# Designing a minibinder for a Hahella DUF6795 protein

## The site

A surface that mixes exposed hydrocarbon with charge sets a binder two tasks: covering the nonpolar side chains, and replacing the water stripped from the polar groups beside them. The site considered here, on a DUF6795 domain-containing protein from Hahella, is such a surface, with a leucine-rich helix next to basic side chains. All structures and binding effects described below are computed predictions, not measurements.

Target sequence: MLSFSTLAMMSAQDMGVLDMIGKVCLFSEVYGVITYAGEPVSGATVTRWVEWRQKSSDSVRTAQDGSFRLPALYKASLLATLLPIPFRAAQTIYVDVNGTEHLIWSTIKIGPAPNDELAGRPLRFTCELTRERRYVHLGAASIESNCEWR

Starting binder, 85 residues: QDILRRLLFLEDALTQILREFRDALENGDDDDDEEFSFEFEFNEDGFSLYFELENVTRDELNEIVEDFKDDYEEIEEYIREAEAQ

Backbone model:
């Protein structure tokens, strides 16, 4: 477990630059429910990919009610917290149902803070796999998804 | 070139930080109770950096080292790009 002790915060002469504990959020926590034609999809593998410098992945299985959770992913970075360079992390989520892979989420996370993907809203998805994916534009980001979020 | 000067400042700071981390990891033992603490302060050319790690476990420190190595590689790339201008 990565733990930056919070007894002393990082500081710089440019106030606000080190609001974080020296880490960036690559992919915010996701709570979701998967349905197919309105029915929960149980036991499906949900695979998340993230690319920031390197590409990595993790996976979980959906519960009986189709629900799943993916924890937030963080990395420590002085570069990202001290220099005014754009933060961009590529994100995708796939759901495998009986060998058929469904893309449910694809975007570039533009900000390093948790929940920046949806401009501060938590990533709580309901994803109907028979629905066509659509594009949603939020600022500079374009999200391709068949999910609804509340 | 203010961006290049900032990058060189950060590169130098990271070099020293990674040396300190490596030295601490080499001088420690495999005791699960071992915790590491660090305080860094760098000032040069109008740039300053201060940060502190307290009570970080060996596993946590190894993870931070890998993350900061990635930072270092990215800084090198930005420096190469800035110098090619």
């Amino acid at each position: 477990m990565l733990s930056f002790s919070t007894l002393a915060m990082m500081s710089a002469q440019d106030m606000g630059v080190l609001d974080m504990i020296g880490k960036v959020c690559l992919f915010s926590e996701v709570y979701g429910v998967i349905t197919y034609a309105g029915e929960p999809v149980s036991g499906a593998t949900v695979t998340r990919w993230v690319e920031w410098r390197q590409k990595s992945s993790d996976s979980v299985r959906t519960a009986q009610d189709g629900s799943f959770r993916l924890p937030a992913l963080y990395k420590a970075s002085l570069l990202a917290t001290l220099l005014p360079i754009p933060f961009r992390a590529a994100q995708t989520i796939y759901v495998d149902v009986n060998g058929t892979e469904h893309l449910i989420w694809s975007t570039i996370k533009i900000g390093p803070a948790p929940n920046d993907e949806l401009a501060g809203r938590p990533l709580r998805f309901t994803c109907e796999l028979t629905r066509e994916r659509r594009y949603v534009h939020l600022g500079a980001a374009s999200i391709e998804s068949n999910c609804e979020w509340r | 070139q203010d961006i290049l000067r900032r990058l060189l400042f950060l590169e130098d700071a990271l070099t020293q930080i990674l040396r300190e981390f490596r030295d601490a990891l080499e001088n420690g033992d495999d005791d699960d109770d071992e915790e590491f603490s660090f305080e860094f302060e760098f000032n040069e050319d109008g740039f300053s950096l201060y940060f502190e790690l307290e009570n970080v476990t060996r596993d946590e420190l190894n993870e931070i080292v890998e993350d900061f190595k990635d930072d270092y590689e990215e800084i090198e790339e930005y420096i190469r790009e800035a110098e090619a201008q």

Binder helix 1 lies against target Leu78, Leu79 and Leu83, while helix 2 reaches target Arg53, Ile85 and the stretch from Lys75 to Leu79. Strand 2 adds nonpolar contacts. Each round edits the baseline, meaning the best design so far, and is judged against it. Residues belong to the binder unless labelled as the target's.

## Helix 2 and its surroundings

Round 1 combines Glu63Ala, Asp71Glu and Glu74Arg, and predicted binding is greatly reduced. In the baseline, Asp71 forms a salt bridge with target Arg53 and hydrogen bonds to target Ser77 and the backbone of target Leu78 and Leu79. Glu74 rests against target Arg53 and Leu79, and Glu63 has no stable partner. The variant cannot be placed reliably, perhaps because it both moves one carboxylate and sets a positive charge beside the target's arginine.

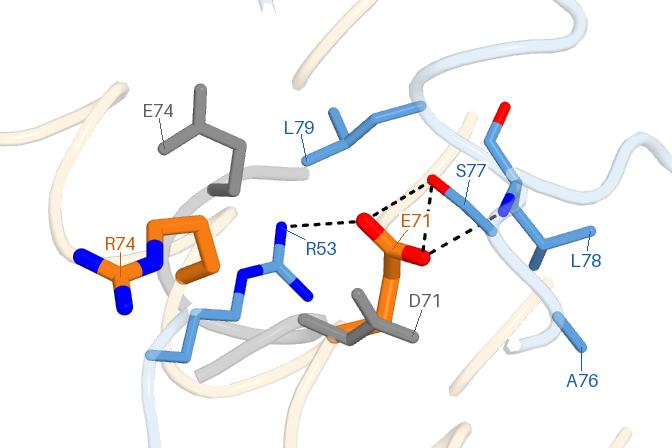
Asp71Glu and Glu74Arg near target Arg53 and Ala76 to Leu79, with old side chains gray, new ones orange and target residues blue. Here and below, any dashes link polar atoms that lie close in one sampled model; a bond that most other predictions lack is treated as absent in the text.

Round 2, with Glu54Leu, Phe68Leu and Asp71Asn, underperforms badly in silico and gives no dependable complex. Asparagine keeps the size of Asp71 but lacks its charge, and leucine offers less surface than the Phe68 ring that covers target Ala76 and Leu78. Either could matter, whereas Glu54 lies outside the interface.

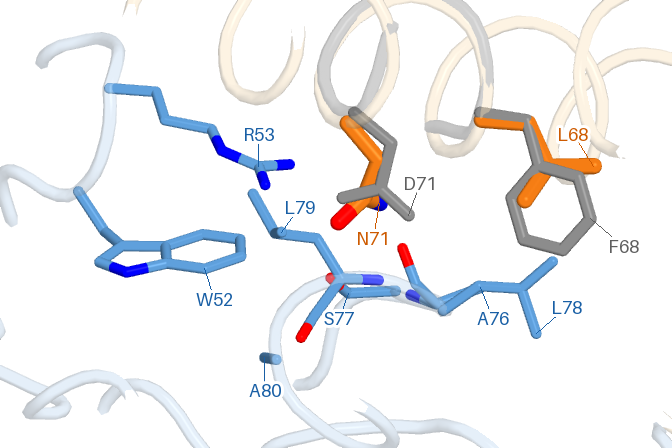
Asp71Asn and Phe68Leu laid onto the baseline pose, near target Trp52, Arg53 and Ala76 to Ala80.

In round 3, Leu7Trp, Ser48His and Glu74Asp are disfavored by the calculation, which leaves the binder's position uncertain. Tryptophan may crowd target Leu83, where Leu7 sits, and aspartate may fall short of the contacts Glu74 makes. Ser48 has no regular target contact to lose.

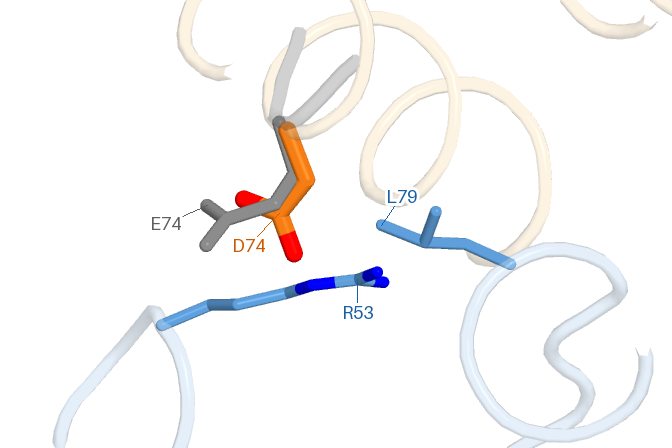
Glu74Asp laid onto the baseline pose, beside target Arg53 and Leu79.

Leu14Lys, Glu54Lys and Asp70Leu, in round 4, are expected to reduce affinity sharply. No convincing arrangement emerges, but two chemical mismatches are plausible: a charge replaces the leucine touching target Leu78, and a hydrocarbon replaces the acid paired with target Lys75.

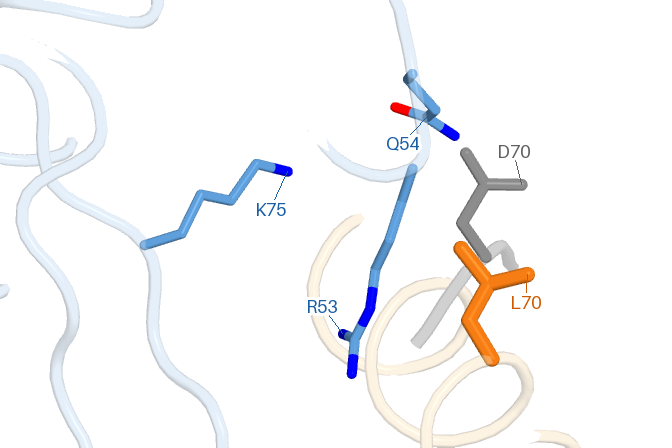
Asp70Leu with target Arg53, Gln54 and Lys75.

Round 5 brings Glu60Gln, Asp71Ala and Tyr78Phe, and the variant is much less likely to bind, by the model. Its orientation is unresolved. Glu60 is off the interface, and phenylalanine retains the ring with which Tyr78 meets target Leu79 and Ile85. Suspicion therefore falls on alanine, which can make none of the side-chain hydrogen bonds of Asp71.

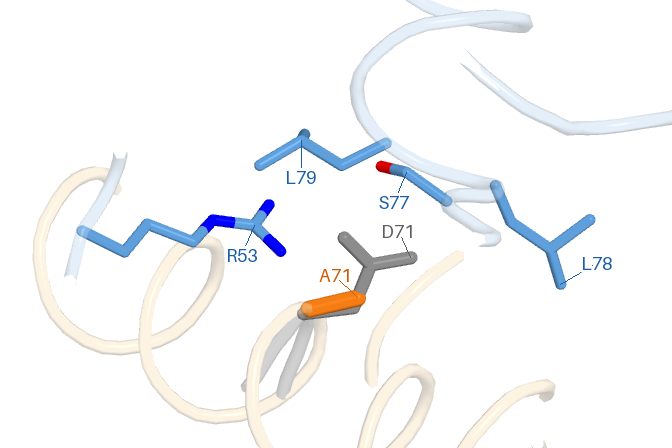
Asp71Ala laid onto the baseline pose, facing target Arg53, Ser77, Leu78 and Leu79.

With Leu7Arg, Tyr50Arg and Asp71Glu in round 6, predicted binding is again much reduced, and no trustworthy structure results. Besides lengthening the acid at 71, this set brings a charge to the nonpolar contact with target Leu83. Tyr50 has no consistent partner on the target.

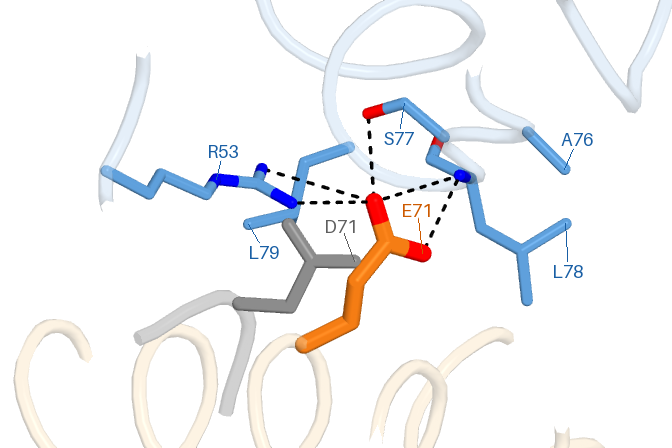
Asp71Glu near target Arg53 and Ala76 to Leu79.

## Around target Leu79

Round 7 introduces Glu54Asn, Ile75Tyr and Tyr78Trp, which the calculation strongly disfavors. Ile75 and Tyr78 both lean on target Leu79 in the baseline. Enlarging them together may overfill that space, although there is no reliable model of the variant to confirm a clash.

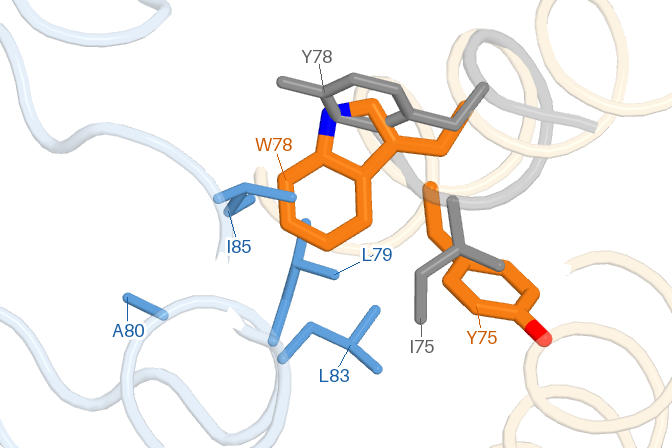
Ile75Tyr and Tyr78Trp laid onto the baseline pose, with target Leu79, Ala80, Leu83 and Ile85.

Round 8, comprising Leu14Ile, Ile17Glu and Glu74Arg, underperforms in silico and finds no settled placement. Leu14 touches target Leu78 and Ile17 grazes it, so the edits reshape that nonpolar cover and add an acid at its rim. Arg74 may also repel target Arg53.

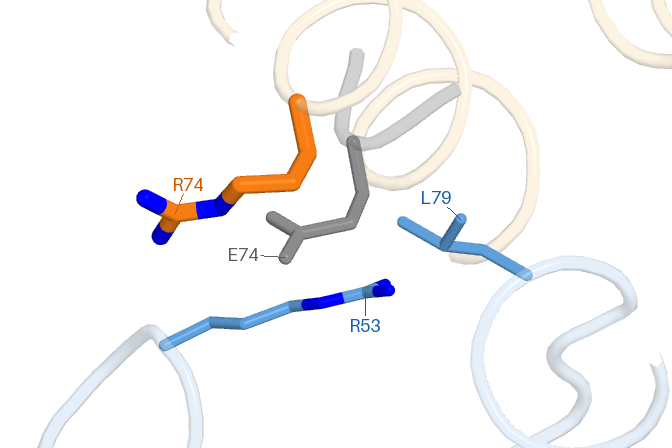
Glu74Arg beside target Arg53 and Leu79.

Ser48Ala, Leu53Glu and Asp71Asn make round 9 far less likely to bind, by the model, with the docking left in doubt. Only Asp71 has steady target contacts, which points to its lost charge, but an acid in place of Leu53 could also disturb the binder's own fold.

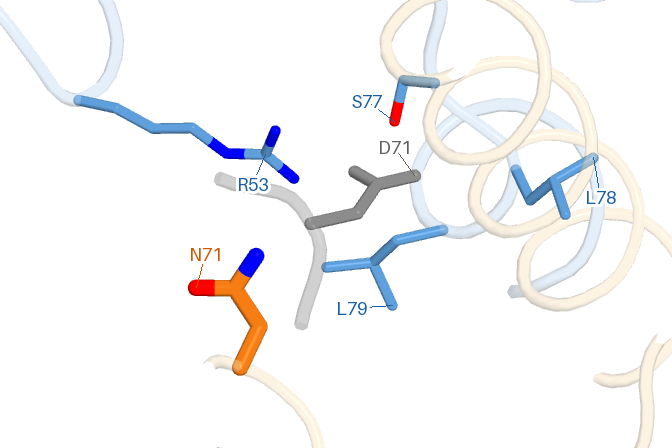
Asp71Asn laid onto the baseline pose, near target Arg53, Ser77, Leu78 and Leu79.

Round 10 makes Asp71Glu alone, and it is expected to reduce affinity. The charge is preserved, yet one extra methylene leaves the complex ill defined. Aspartate probably has just the reach to meet target Arg53, Ser77 and the backbone at the start of the target helix simultaneously. The larger losses in rounds 1 and 6 suggest that their other edits add to the cost. The starting design remains the baseline.

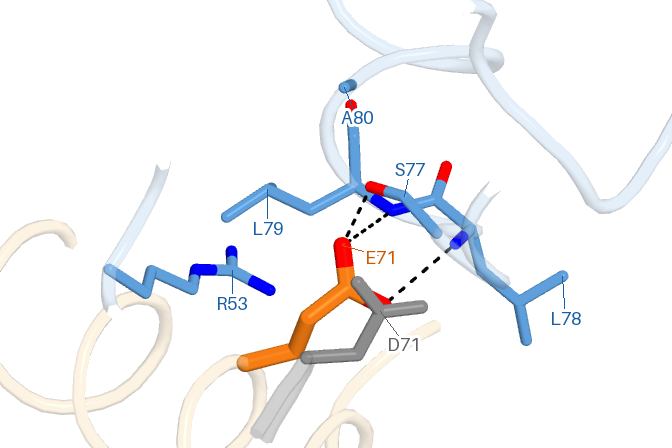
Asp71Glu with target Arg53 and Ser77 to Ala80.

## Helix 1 and strand 2

In round 11, Arg6Asn, Leu14Phe and Tyr50Arg reduce predicted binding. Asn6 gives up the contact Arg6 makes with target Leu83, Phe14 still meets target Leu78, and Arg50 finds no stable partner. The binder shifts, bringing Phe51 onto target Leu78 but parting Phe68 from target Ala76 and Tyr78 from target Leu79. The exchange appears to be a poor one, though no single edit can be blamed.

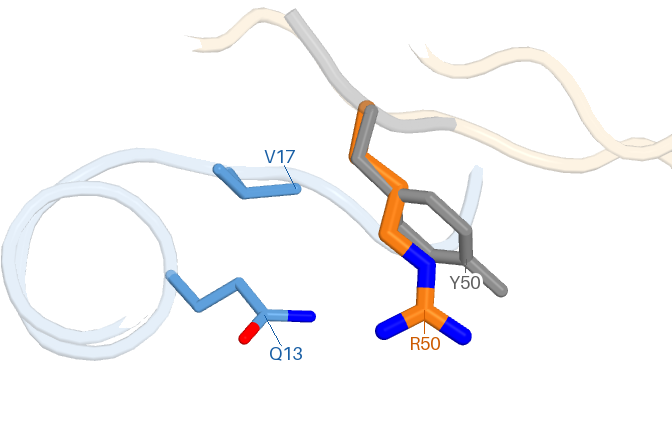
Tyr50Arg near target Gln13 and Val17, with the old binder laid onto the new pose.

Round 12 makes the single edit Arg6Gln, which outperforms the baseline in silico. The binder moves, and Gln6 keeps the contact with target Leu83 while adding one with target Leu2. A neutral side chain plausibly suits these leucines better than arginine does, provided it is long enough to reach them, as asparagine apparently is not. This design becomes the baseline.

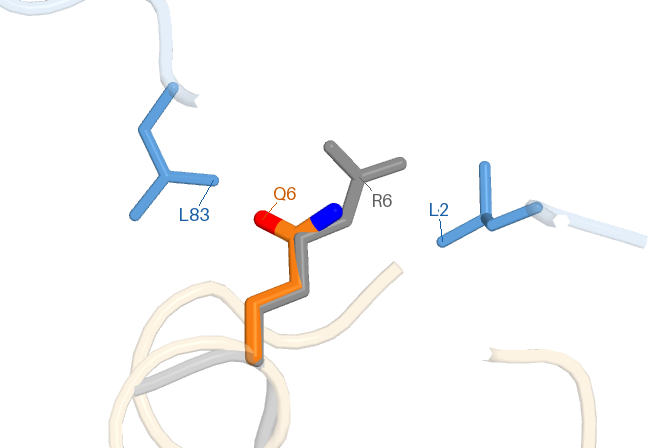
Arg6Gln with target Leu2 and Leu83, the old binder laid onto the new pose.

Round 13 adds Leu14Phe, Phe51Met and Glu52Ile, and is heavily disfavored by the calculation, yielding no credible complex. In the baseline, Phe51 only brushes target Leu78, and Glu52 target Gln13, so these contacts explain little. Leu14Phe recurs from round 11, hinting that a ring fits poorly against target Leu78, but it is never tested alone.

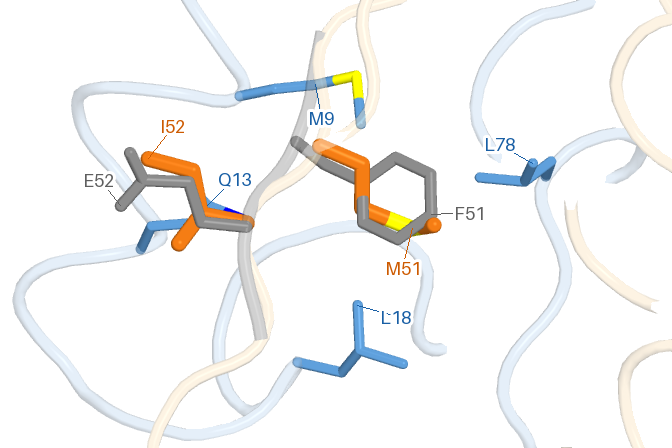
Phe51Met and Glu52Ile laid onto the baseline pose, near target Met9, Gln13, Leu18 and Leu78.

Gln1Phe, Phe47Tyr and Asp71Leu, in round 14, are expected to reduce affinity severely, and the binder's location becomes uncertain. Gln1 is clear of the target, while Phe47 touches target Leu2. The likeliest cause is Leu71, which would cover the polar partners of Asp71 without bonding to them.

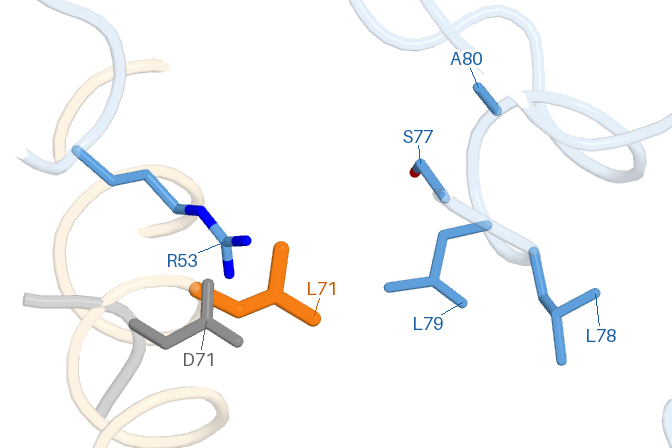
Asp71Leu facing target Arg53 and Ser77 to Ala80.

Round 15 joins Ala13Val, Phe51Leu and Glu83Arg, and the result is more likely to bind, by the model. Val13 gains a glancing contact with target Leu78 as position 51 loses one, and Arg83 stays off the interface. Leu10 also leaves target Leu79, and Val56 leaves target Val17. These contacts do not account for the gain. All three edits enter the baseline.

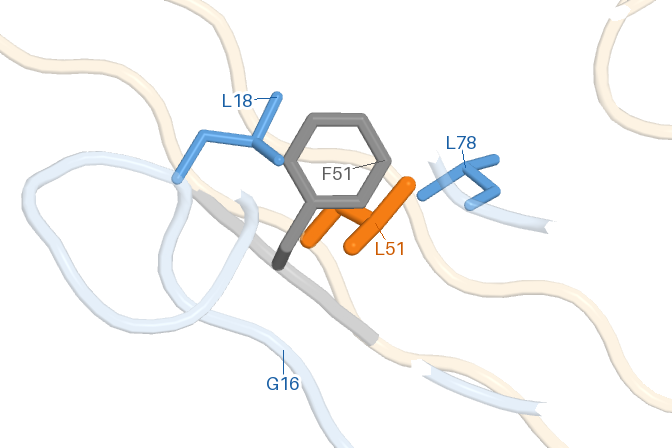
Phe51Leu near target Gly16, Leu18 and Leu78, with the old binder laid onto the new pose.

Round 16 makes Glu54Lys by itself, and predicted binding is essentially unchanged. Although the binder shifts, neither side chain engages the target steadily. This suggests that the loss in round 4 comes from the accompanying edits. The baseline keeps Glu54.

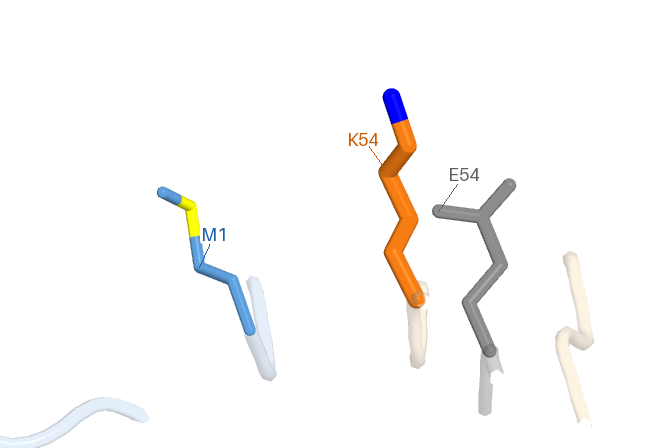
Glu54Lys with target Met1.

In round 17, Ile3Phe, Phe47Asn and Asp70Glu are expected to enhance affinity. Whereas Ile3 scarcely reaches target Leu83, Phe3 lies against both that residue and target Ile85. Glu70 preserves the salt bridge to target Lys75, and position 47 has no lasting contact before or after. The binder repositions, and Glu74 loses the salt bridge it makes to target Arg53 in the baseline. Wider nonpolar coverage by Phe3 is a reasonable explanation, though it is not isolated. The three edits are kept.

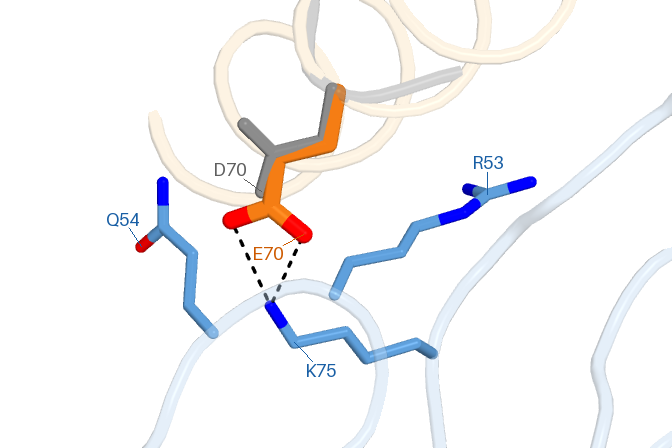
Asp70Glu near target Arg53, Gln54 and Lys75, with the old binder laid onto the new pose.

## What the target asks of a binder

The best design is that of round 17, carrying Ile3Phe, Arg6Gln, Ala13Val, Phe47Asn, Phe51Leu, Asp70Glu and Glu83Arg. It far outperforms the starting binder in silico, and its interface is predicted with confidence.

Final sequence: QDFLRQLLFLEDVLTQILREFRDALENGDDDDDEEFSFEFEFNEDGNSLYLELENVTRDELNEIVEDFKEDYEEIEEYIREARAQ

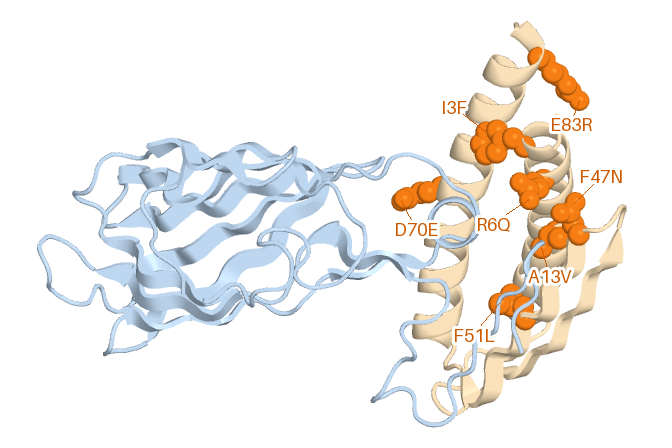
The final complex, with the target pale blue, the binder pale orange and side chains that differ from the start as orange spheres.

The predictions favor a precisely placed acid amid nonpolar packing. Position 71 is best served by aspartate, engaging target Arg53, Ser77 and the backbone of target Leu78 and Leu79. Every variant replacing it is disfavored, including glutamate alone. Nearby, Asp67 hydrogen bonds to the backbone of target Ala76, either acid at 70 can pair with target Lys75, and Glu74 lies against target Arg53 and Leu79.

Around this polar centre, the favored design covers target Leu78 with Leu10, Leu14 and Phe68, and target Leu79 with Ile75 and Tyr78. Phe3, Leu7, Leu10 and the neutral Gln6 surround target Leu83, while Phe3 and Tyr78 reach target Ile85.

Beyond changes at 71, the calculations caution against charges at 7 and 14, arginine at 74, loss of the acid at 70, and larger rings at 7, 14, 75 and 78. These warnings are less certain, because each rests on edits made in combination.